# A minibinder against a Mesorhizobium DUF2314 protein

The target is a DUF2314 domain-containing protein from an unclassified Mesorhizobium, possibly just one domain of it. Its site combines exposed strand edges, polar loops and a methionine-rich helical surface.

Target sequence: MKLAVRTAMSLMLALAPGSACAQGADPGDDKTIMFTEDDPEMAAATAQALASLDEFLALSEAPSSDTDRFKLKVKVRDGNVSEHFWVIPFRRTETGFVGILANQPEQVRNVVLGQNIEFTRNDISDWGYMRAGHQVGSFTVCVMFNKMSKEEADTMRDQYGFDC

Starting binder, 67 residues: SPAAAFAKILLEFANFGSGMLMIRRLDDNRYSLEFRFKRGDTERVKRHTFTFDENLRATVETEEEEL

Co-folded model of the target and the binder:
Amino acid sequence: MKLAVRTAMSLMLALAPGSACAQGADPGDDKTIMFTEDDPEMAAATAQALASLDEFLALSEAPSSDTDRFKLKVKVRDGNVSEHFWVIPFRRTETGFVGILANQPEQVRNVVLGQNIEFTRNDISDWGYMRAGHQVGSFTVCVMFNKMSKEEADTMRDQYGFDC
Amino acid sequence: SPAAAFAKILLEFANFGSGMLMIRRLDDNRYSLEFRFKRGDTERVKRHTFTFDENLRATVETEEEEL
Repeated sequence: MKLAVRTAMSLMLALAPGSACAQGADPGDDKTIMFTEDDPEMAAATAQALASLDEFLALSEAPSSDTDRFKLKVKVRDGNVSEHFWVIPFRRTETGFVGILANQPEQVRNVVLGQNIEFTRNDISDWGYMRAGHQVGSFTVCVMFNKMSKEEADTMRDQYGFDC
Repeated sequence: SPAAAFAKILLEFANFGSGMLMIRRLDDNRYSLEFRFKRGDTERVKRHTFTFDENLRATVETEEEEL
């Protein structure tokens, strides 16, 4: 059996010199989850959202009684910094959209939480809504689940209605 | 649990952008959410450390630094 290495690895975690001190390391202690807007998975999620954006917009303008919380994710630029925000509520205008920025800015400085922002279709990177207690869309949030611990991702699915 | 409480925070605060978003579990009741990004020619770090008490209420310490 060539599995003695796994057993030794378990023992060596306790013996890792100077290292890792980390006999007491919890399963998540050494794990750093990292995201940028440039991740291929984020690009794929945005493409999926954009492929169905017109259907979402039509529904948001004539919603059924079991749907609510229609939101758009919008890219805001501040020099060479960019940041994506949920915008809810929103409405269409003659030249694009207007809506309320619903996340606290962390990277950009040119907008604030609660600000009414104007944007265009080219600024949209995701969409989402609730139907009968389930999240629909929010494709970029689902990318985060694939990078989280199983426990954290399962919580998001079980408590917040995500199916991805 | 603290993991469940932190998951809610991620839904509200983990904004994607040009910078790197980093998430770490520091121990059973402490988590960090860090943004590392370049503004102009300067790299910056903004770090939120969440500590959850027995009732799952968070205290938040925020640090910013220039690298």

All structures and effects on binding are computed, and none has been tested experimentally. Each mutant is made from, and compared with, the current lead, initially the starting binder. Mutations always refer to the binder.

## The central loop and nearby strands

Binder Ser18 hydrogen-bonds to target Ser82 through both backbone and side chain. Is p.Ser18Ala favourable or unfavourable for binding?

Prediction: Strongly unfavourable. Alanine keeps the backbone pairing but has no hydroxyl to offer the target's backbone, which probably explains the loss.

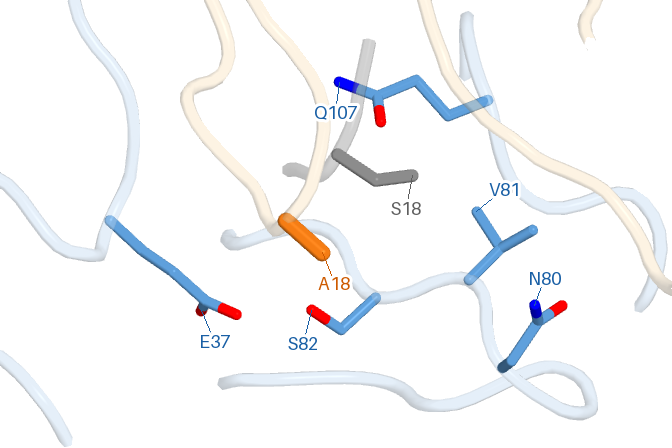
Position 18 in p.Ser18Ala near target Val81 and Ser82, with the old side chain gray, the new one orange and target residues blue. The close-ups each come from a single predicted structure, whose polar contacts are dashed; only those that persist from model to model count as bonds in the text.

Binder Phe35 rests on target Glu106 and Gln107, while binder Arg39 touches target Val81, bonds to Gln107's backbone and lies near the like-charged Arg109. How is binding affected by p.Phe35Arg with p.Arg39His?

Prediction: Hardly at all. Arg35 keeps both contacts and adds a salt bridge to target Glu106. His39 sheds the charge conflict but also the hydrogen bond, so gains and losses may cancel.

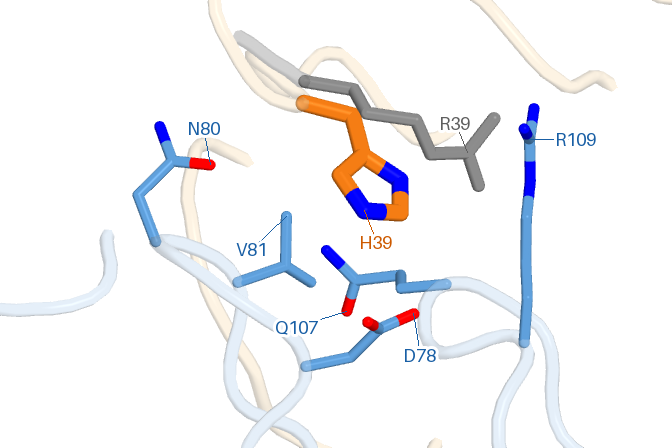
The p.Arg39His mutation beside target Val81, Gln107 and Arg109.

Binder Asn15 hydrogen-bonds to target Glu83 and the backbone of Gln104, and touches Asn103. If we swap in p.Asn15Leu, does the binder hold on any differently?

Prediction: Yes, it loses hold. Leucine contacts target Met144 instead, apparently a poor trade for an amide that satisfies two polar partners.

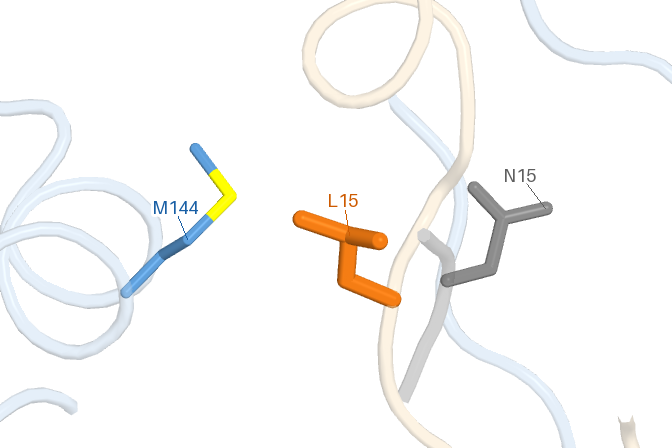
The p.Asn15Leu mutation with target Met144.

Binder Gly17 pairs its backbone with that of target Glu37. Would p.Gly17Asn strengthen the grip?

Prediction: No, it weakens it greatly. Asparagine bonds to target His84, but the Glu37 pairing goes, as does binder Asn15's bond to target Glu83. A side chain here may distort the loop.

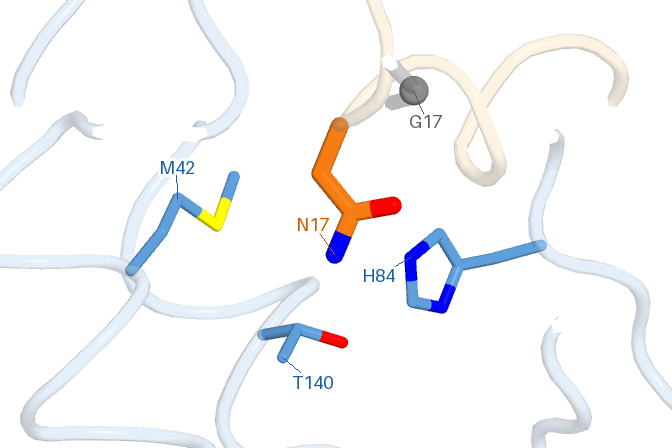
The p.Gly17Asn mutation near target Met42, His84 and Thr140.

Binder Leu21 pairs with the backbone of target Phe35 and lies against that residue. Is p.Leu21Glu harmful or helpful to the complex?

Prediction: Harmful. Both contacts persist, but a carboxylate is probably costly beside a nonpolar ring.

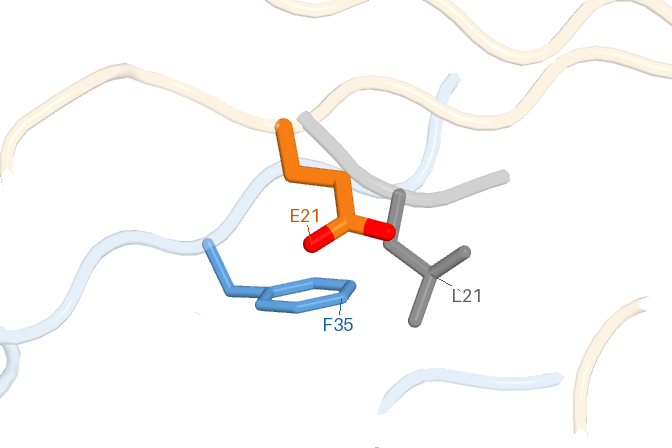
The p.Leu21Glu mutation against target Phe35.

## The helix and the edges of the interface

Binder Ala7, in the helix, touches target Thr155 and Met156. Would leaving p.Ala7Pro off the panel mean missing a better binder?

Prediction: Yes, it binds better and becomes the current lead. Proline also reaches target Glu152, and binder Phe6 gains contacts with target Ile33, Met148 and Glu152. Proline often disrupts helices, but this near the start its ring may improve the fit at little cost.

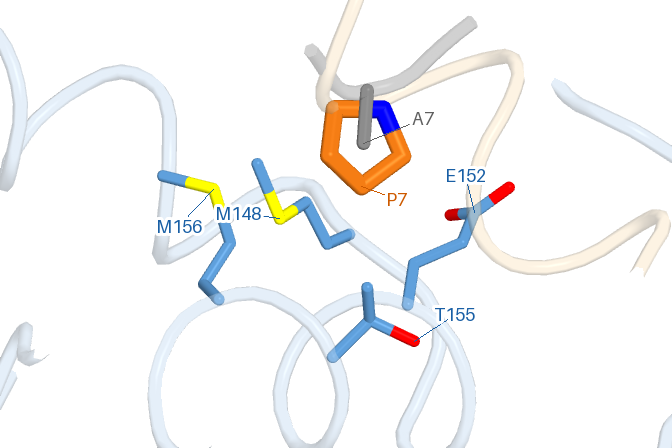
The p.Ala7Pro mutation with target Glu152, Thr155 and Met156.

Binder Phe37 leans on target Val81 and Gln107. Is p.Phe37Tyr favourable or unfavourable?

Prediction: Neither; it looks neutral. The pose shifts, yet the ring keeps both partners, and the added hydroxyl finds no hydrogen bond with the target.

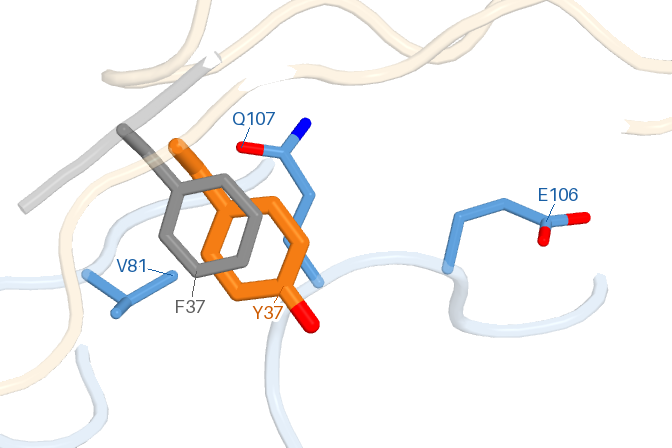
The p.Phe37Tyr mutation near target Val81, Glu106 and Gln107.

Binder Phe6 now contacts target Ile33, Met148 and Glu152, and binder Thr62 pairs with the backbone of target Thr7. How does binding respond to p.Phe6Trp with p.Thr62Ala?

Prediction: Negatively. Tryptophan bonds to target Glu152 but leaves Met148, and binder Pro7 loses Glu152. Ala62 has no lasting target contact. Either mutation could be responsible.

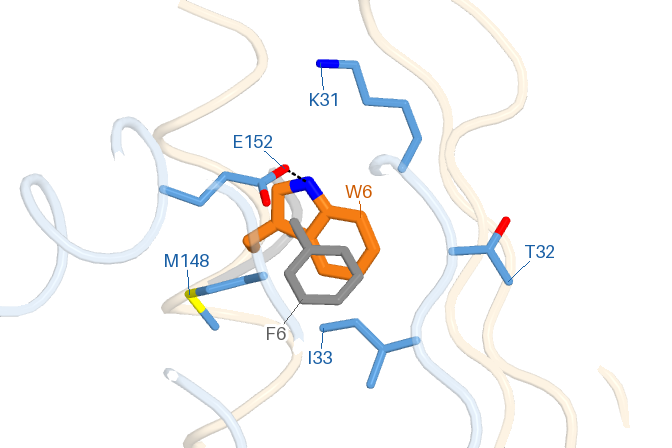
The p.Phe6Trp mutation near target Ile33, Met148 and Glu152.

Binder Arg24 touches target Thr32, and binder Leu56 touches target Leu15. With p.Arg24Tyr and p.Leu56Phe swapped in, does the binder hold on differently?

Prediction: Not really. Tyr24 still meets target Thr32, and Phe56 adds target Leu13 to Leu15. Extra contact with this amino-terminal stretch seems to buy little.

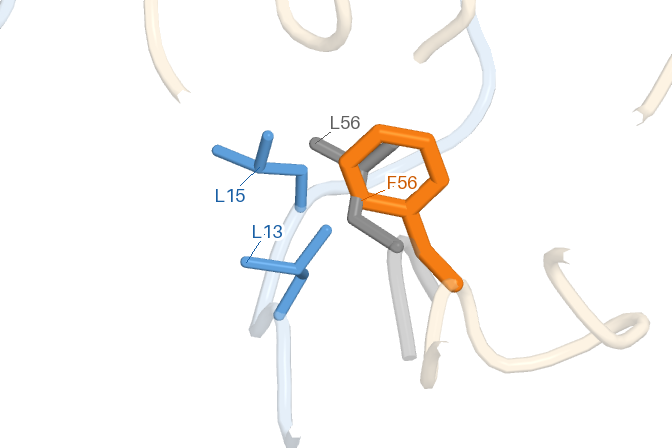
The p.Leu56Phe mutation with target Leu13 and Leu15.

Binder Leu56 again starts on target Leu15, while binder Glu65 only grazes target Leu3. Would p.Leu56Ala with p.Glu65Asn tighten the grip?

Prediction: No, binding stays roughly where it was. Ala56 still reaches target Leu15, and Asn65 brushes target Leu3 and Ala4. With both larger and smaller residues tolerated, position 56 probably contributes little.

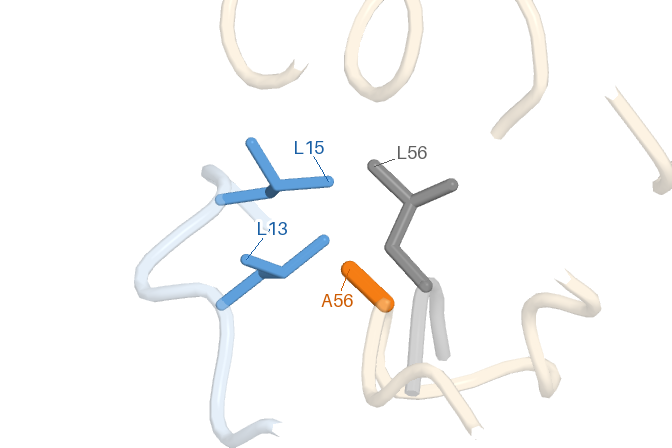
The p.Leu56Ala mutation with target Leu13 and Leu15.

## Both ends of the helix

Where the helix meets the loop, binder Phe13 touches target Leu11, and binder Ala14 skims target Met144. Is p.Phe13Tyr with p.Ala14Phe harmful or helpful?

Prediction: Helpful, and this mutant becomes the current lead, carrying Pro7 with it. Tyr13 lies against target Glu106. Phe14 nestles among target Phe35, Met42, Val141 and Met144, and its backbone bonds to Lys73, although binder Phe6 loses its contacts. Filling that hydrophobic pocket is a plausible cause, but neither mutation is tried alone.

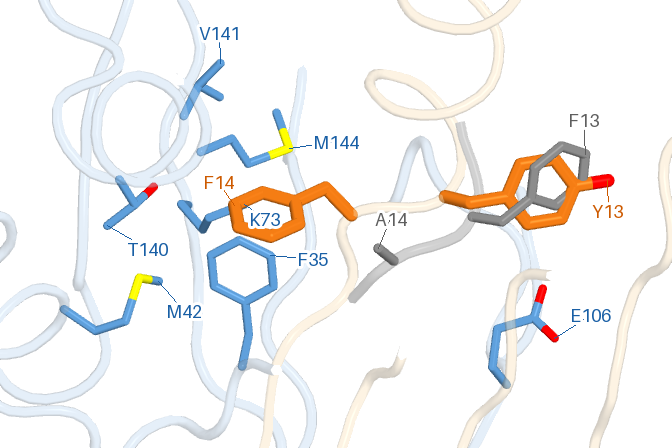
The p.Ala14Phe and p.Phe13Tyr mutations with target Phe35, Met42, Glu106, Val141 and Met144.

Binder Ala4 sits just within reach of target Glu151 and Thr155. Would skipping p.Ala4Asp cost us a better binder?

Prediction: No, binding declines. Aspartate bonds to target Thr155 but brings a negative charge close to Glu151, and repulsion probably outweighs the new bond.

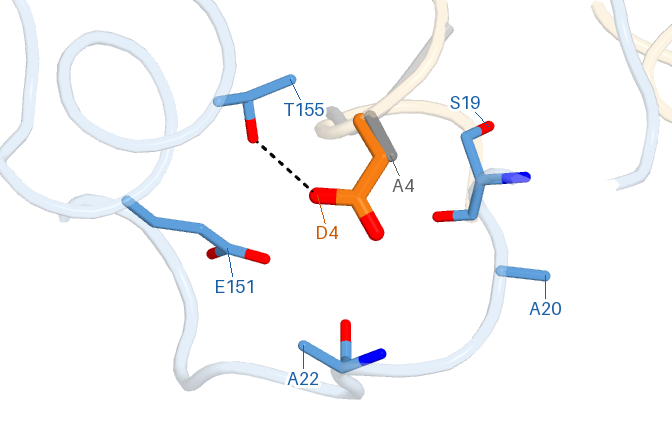
The p.Ala4Asp mutation near target Glu151 and Thr155.

Binder Phe14 occupies its pocket, and binder Phe37 covers target Val81 and Gln107. Is p.Phe14Trp with p.Phe37Leu favourable or unfavourable?

Prediction: Unfavourable. Tryptophan keeps the pocket contacts and bonds to the backbone of target Thr140, but Leu37 loses target Gln107. The pose shifts, and binder Ser18 loses one bond to target Ser82. Crowding at 14 or reduced coverage at 37 could explain it.

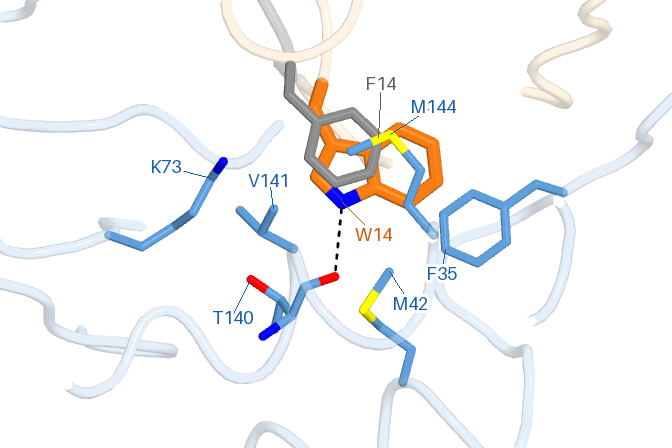
The p.Phe14Trp mutation among target Phe35, Met42, Thr140, Val141 and Met144.

Binder Ala3 rests on target Glu151, and binder Tyr31, from a strand, touches and hydrogen-bonds to target Glu152. What do p.Ala3Ser and p.Tyr31Asn together do to binding?

Prediction: They reduce it sharply. Ser3 makes only glancing contacts, Asn31 makes no stable ones, and binder Ser1 loses its bond to target Glu151. The helix may be less firmly seated, though the two effects cannot be separated.

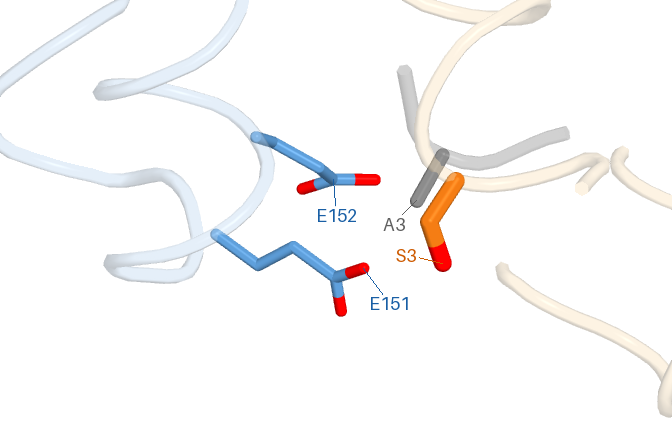
The p.Ala3Ser mutation beside target Glu151 and Glu152.

## Across the sheet, helix and loop

Binder Ile23 pairs with the backbone of target Ile33 and touches target Phe35, while binder Arg24 now hydrogen-bonds to target Thr32. Does swapping in p.Ile23Leu and p.Arg24Met change the hold?

Prediction: Yes, it loosens. Leu23 keeps the pairing but moves its side-chain contact from target Phe35 to Ile33, and Met24 touches Thr32 without bonding. Since Tyr24 was tolerated earlier, losing the strand-favouring isoleucine may matter more, but that is unproven.

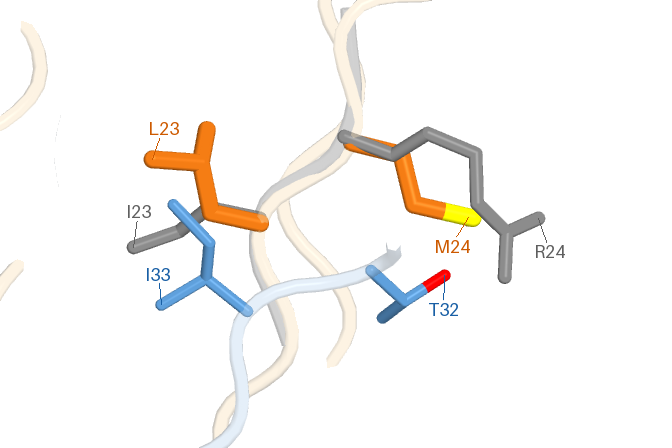
The p.Ile23Leu and p.Arg24Met mutations with target Thr32 and Ile33.

Binder Phe35 lies over target Glu106 and Gln107, and binder Lys46 forms a salt bridge with that glutamate. Would p.Phe35Val with p.Lys46Ala strengthen the grip?

Prediction: No, it becomes much weaker. Valine still touches both residues, but Ala46 scarcely reaches target Glu106, and binder Phe14 loses target Lys73 and Val141. Lost charge pairing and lost bulk may both contribute.

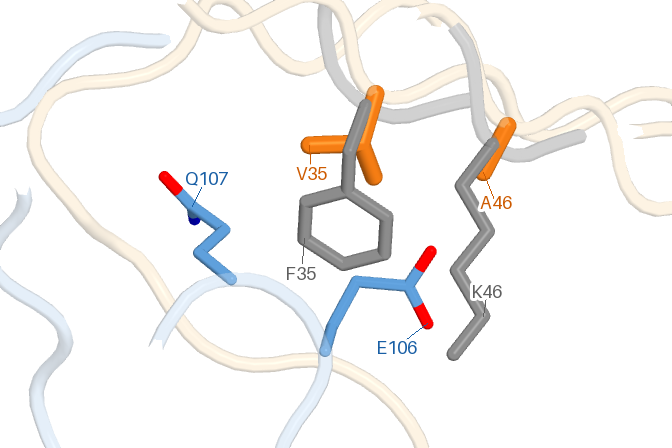
The p.Phe35Val and p.Lys46Ala mutations with target Glu106 and Gln107.

Now binder Lys46 stays, and only the ring over target Glu106 and Gln107 changes. Is p.Phe35Asn harmful or helpful?

Prediction: Harmful. Asparagine bonds to target Gln107 but gives up Glu106, and binder Phe14 again loses Lys73 and Val141. Given the earlier tolerance of arginine in a double mutant, reach may matter more here than aromaticity.

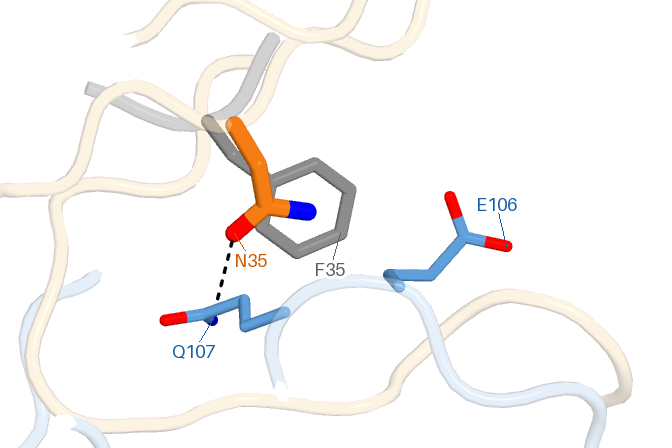
The p.Phe35Asn mutation with target Glu106 and Gln107.

Binder Pro7 fits against target Glu152, Thr155 and Met156. Would dropping p.Pro7Gly from the panel mean missing a better binder?

Prediction: No, binding falls. Glycine only brushes target Met156 and Tyr160, and binder Ser1 and Ala3 lose target Glu151. Proline outperforms both alanine and glycine, probably through its contact surface and rigidity.

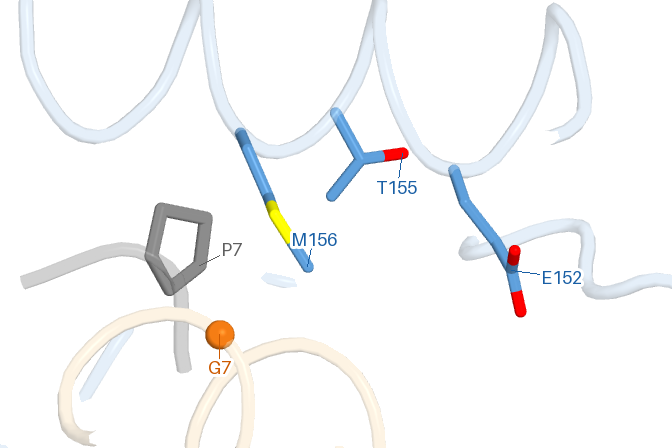
The p.Pro7Gly mutation near target Glu152, Thr155 and Met156.

Binder Gly17 still pairs with the backbone of target Glu37. Is p.Gly17Tyr favourable or unfavourable?

Prediction: Strongly unfavourable. The pairing survives, but backbone bonds from binder Glu12 to target Asn103 and from binder Phe14 to target Lys73 disappear. Taken with asparagine, this suggests the loop needs glycine's small size or backbone freedom.

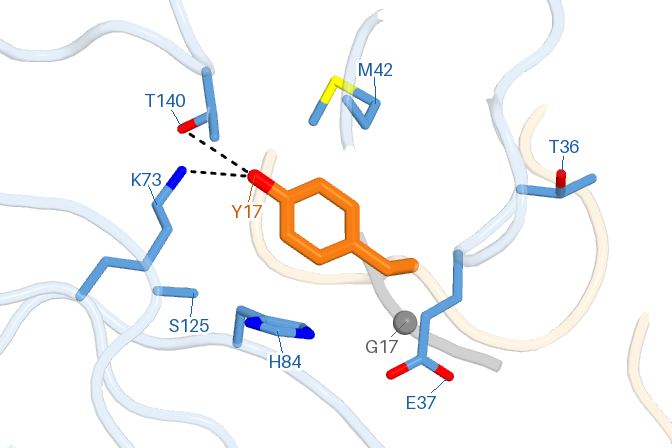
The p.Gly17Tyr mutation near target Glu37, Met42, Lys73 and His84.

## The whole interface

The best design carries p.Ala7Pro, p.Phe13Tyr and p.Ala14Phe. It is predicted to bind far better than the starting binder, with a confidently modelled interface.

Final binder: SPAAAFPKILLEYFNFGSGMLMIRRLDDNRYSLEFRFKRGDTERVKRHTFTFDENLRATVETEEEEL

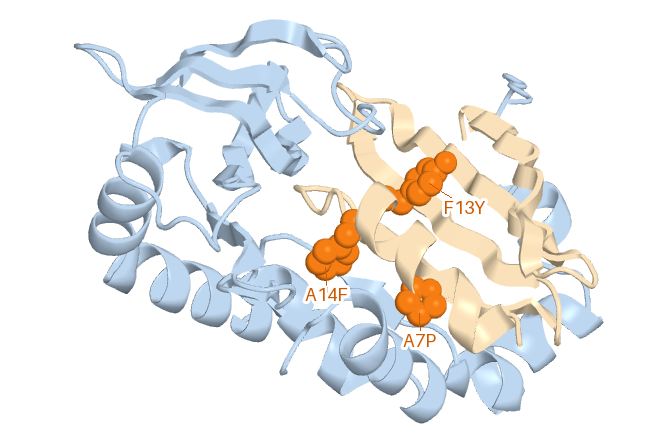
The final complex, with the target pale blue, the binder pale orange and side chains that differ from the start as orange spheres.

The predictions favour a binder whose central loop matches the target's backbone closely: glycine at 17 by target Glu37, a serine hydroxyl at 18 for target Ser82, and asparagine at 15 for target Glu83 and Gln104. Binder Phe16 also pairs with target His84, though it is never varied. The following strand pairs with target Ile33 and Phe35, and does best with hydrophobic Leu21 and Ile23.

On the target's helical surface, the models favour proline at 7 and phenylalanine in the pocket at 14, the latter together with Tyr13. Binder Tyr31 is worth keeping by target Glu152. Around target Glu106, Gln107 and Val81, they favour a large side chain at 35, an aromatic ring at 37 and a positive charge at 46, although much of this evidence comes from double mutants.

The predictions argue against side chains at 17, acids facing target Phe35 or Glu151, and shortening the residues around target Glu106. Tryptophan at 6 or 14 appears only in weaker double mutants. An added hydrogen bond is not enough to raise predicted binding when it disturbs the fit nearby.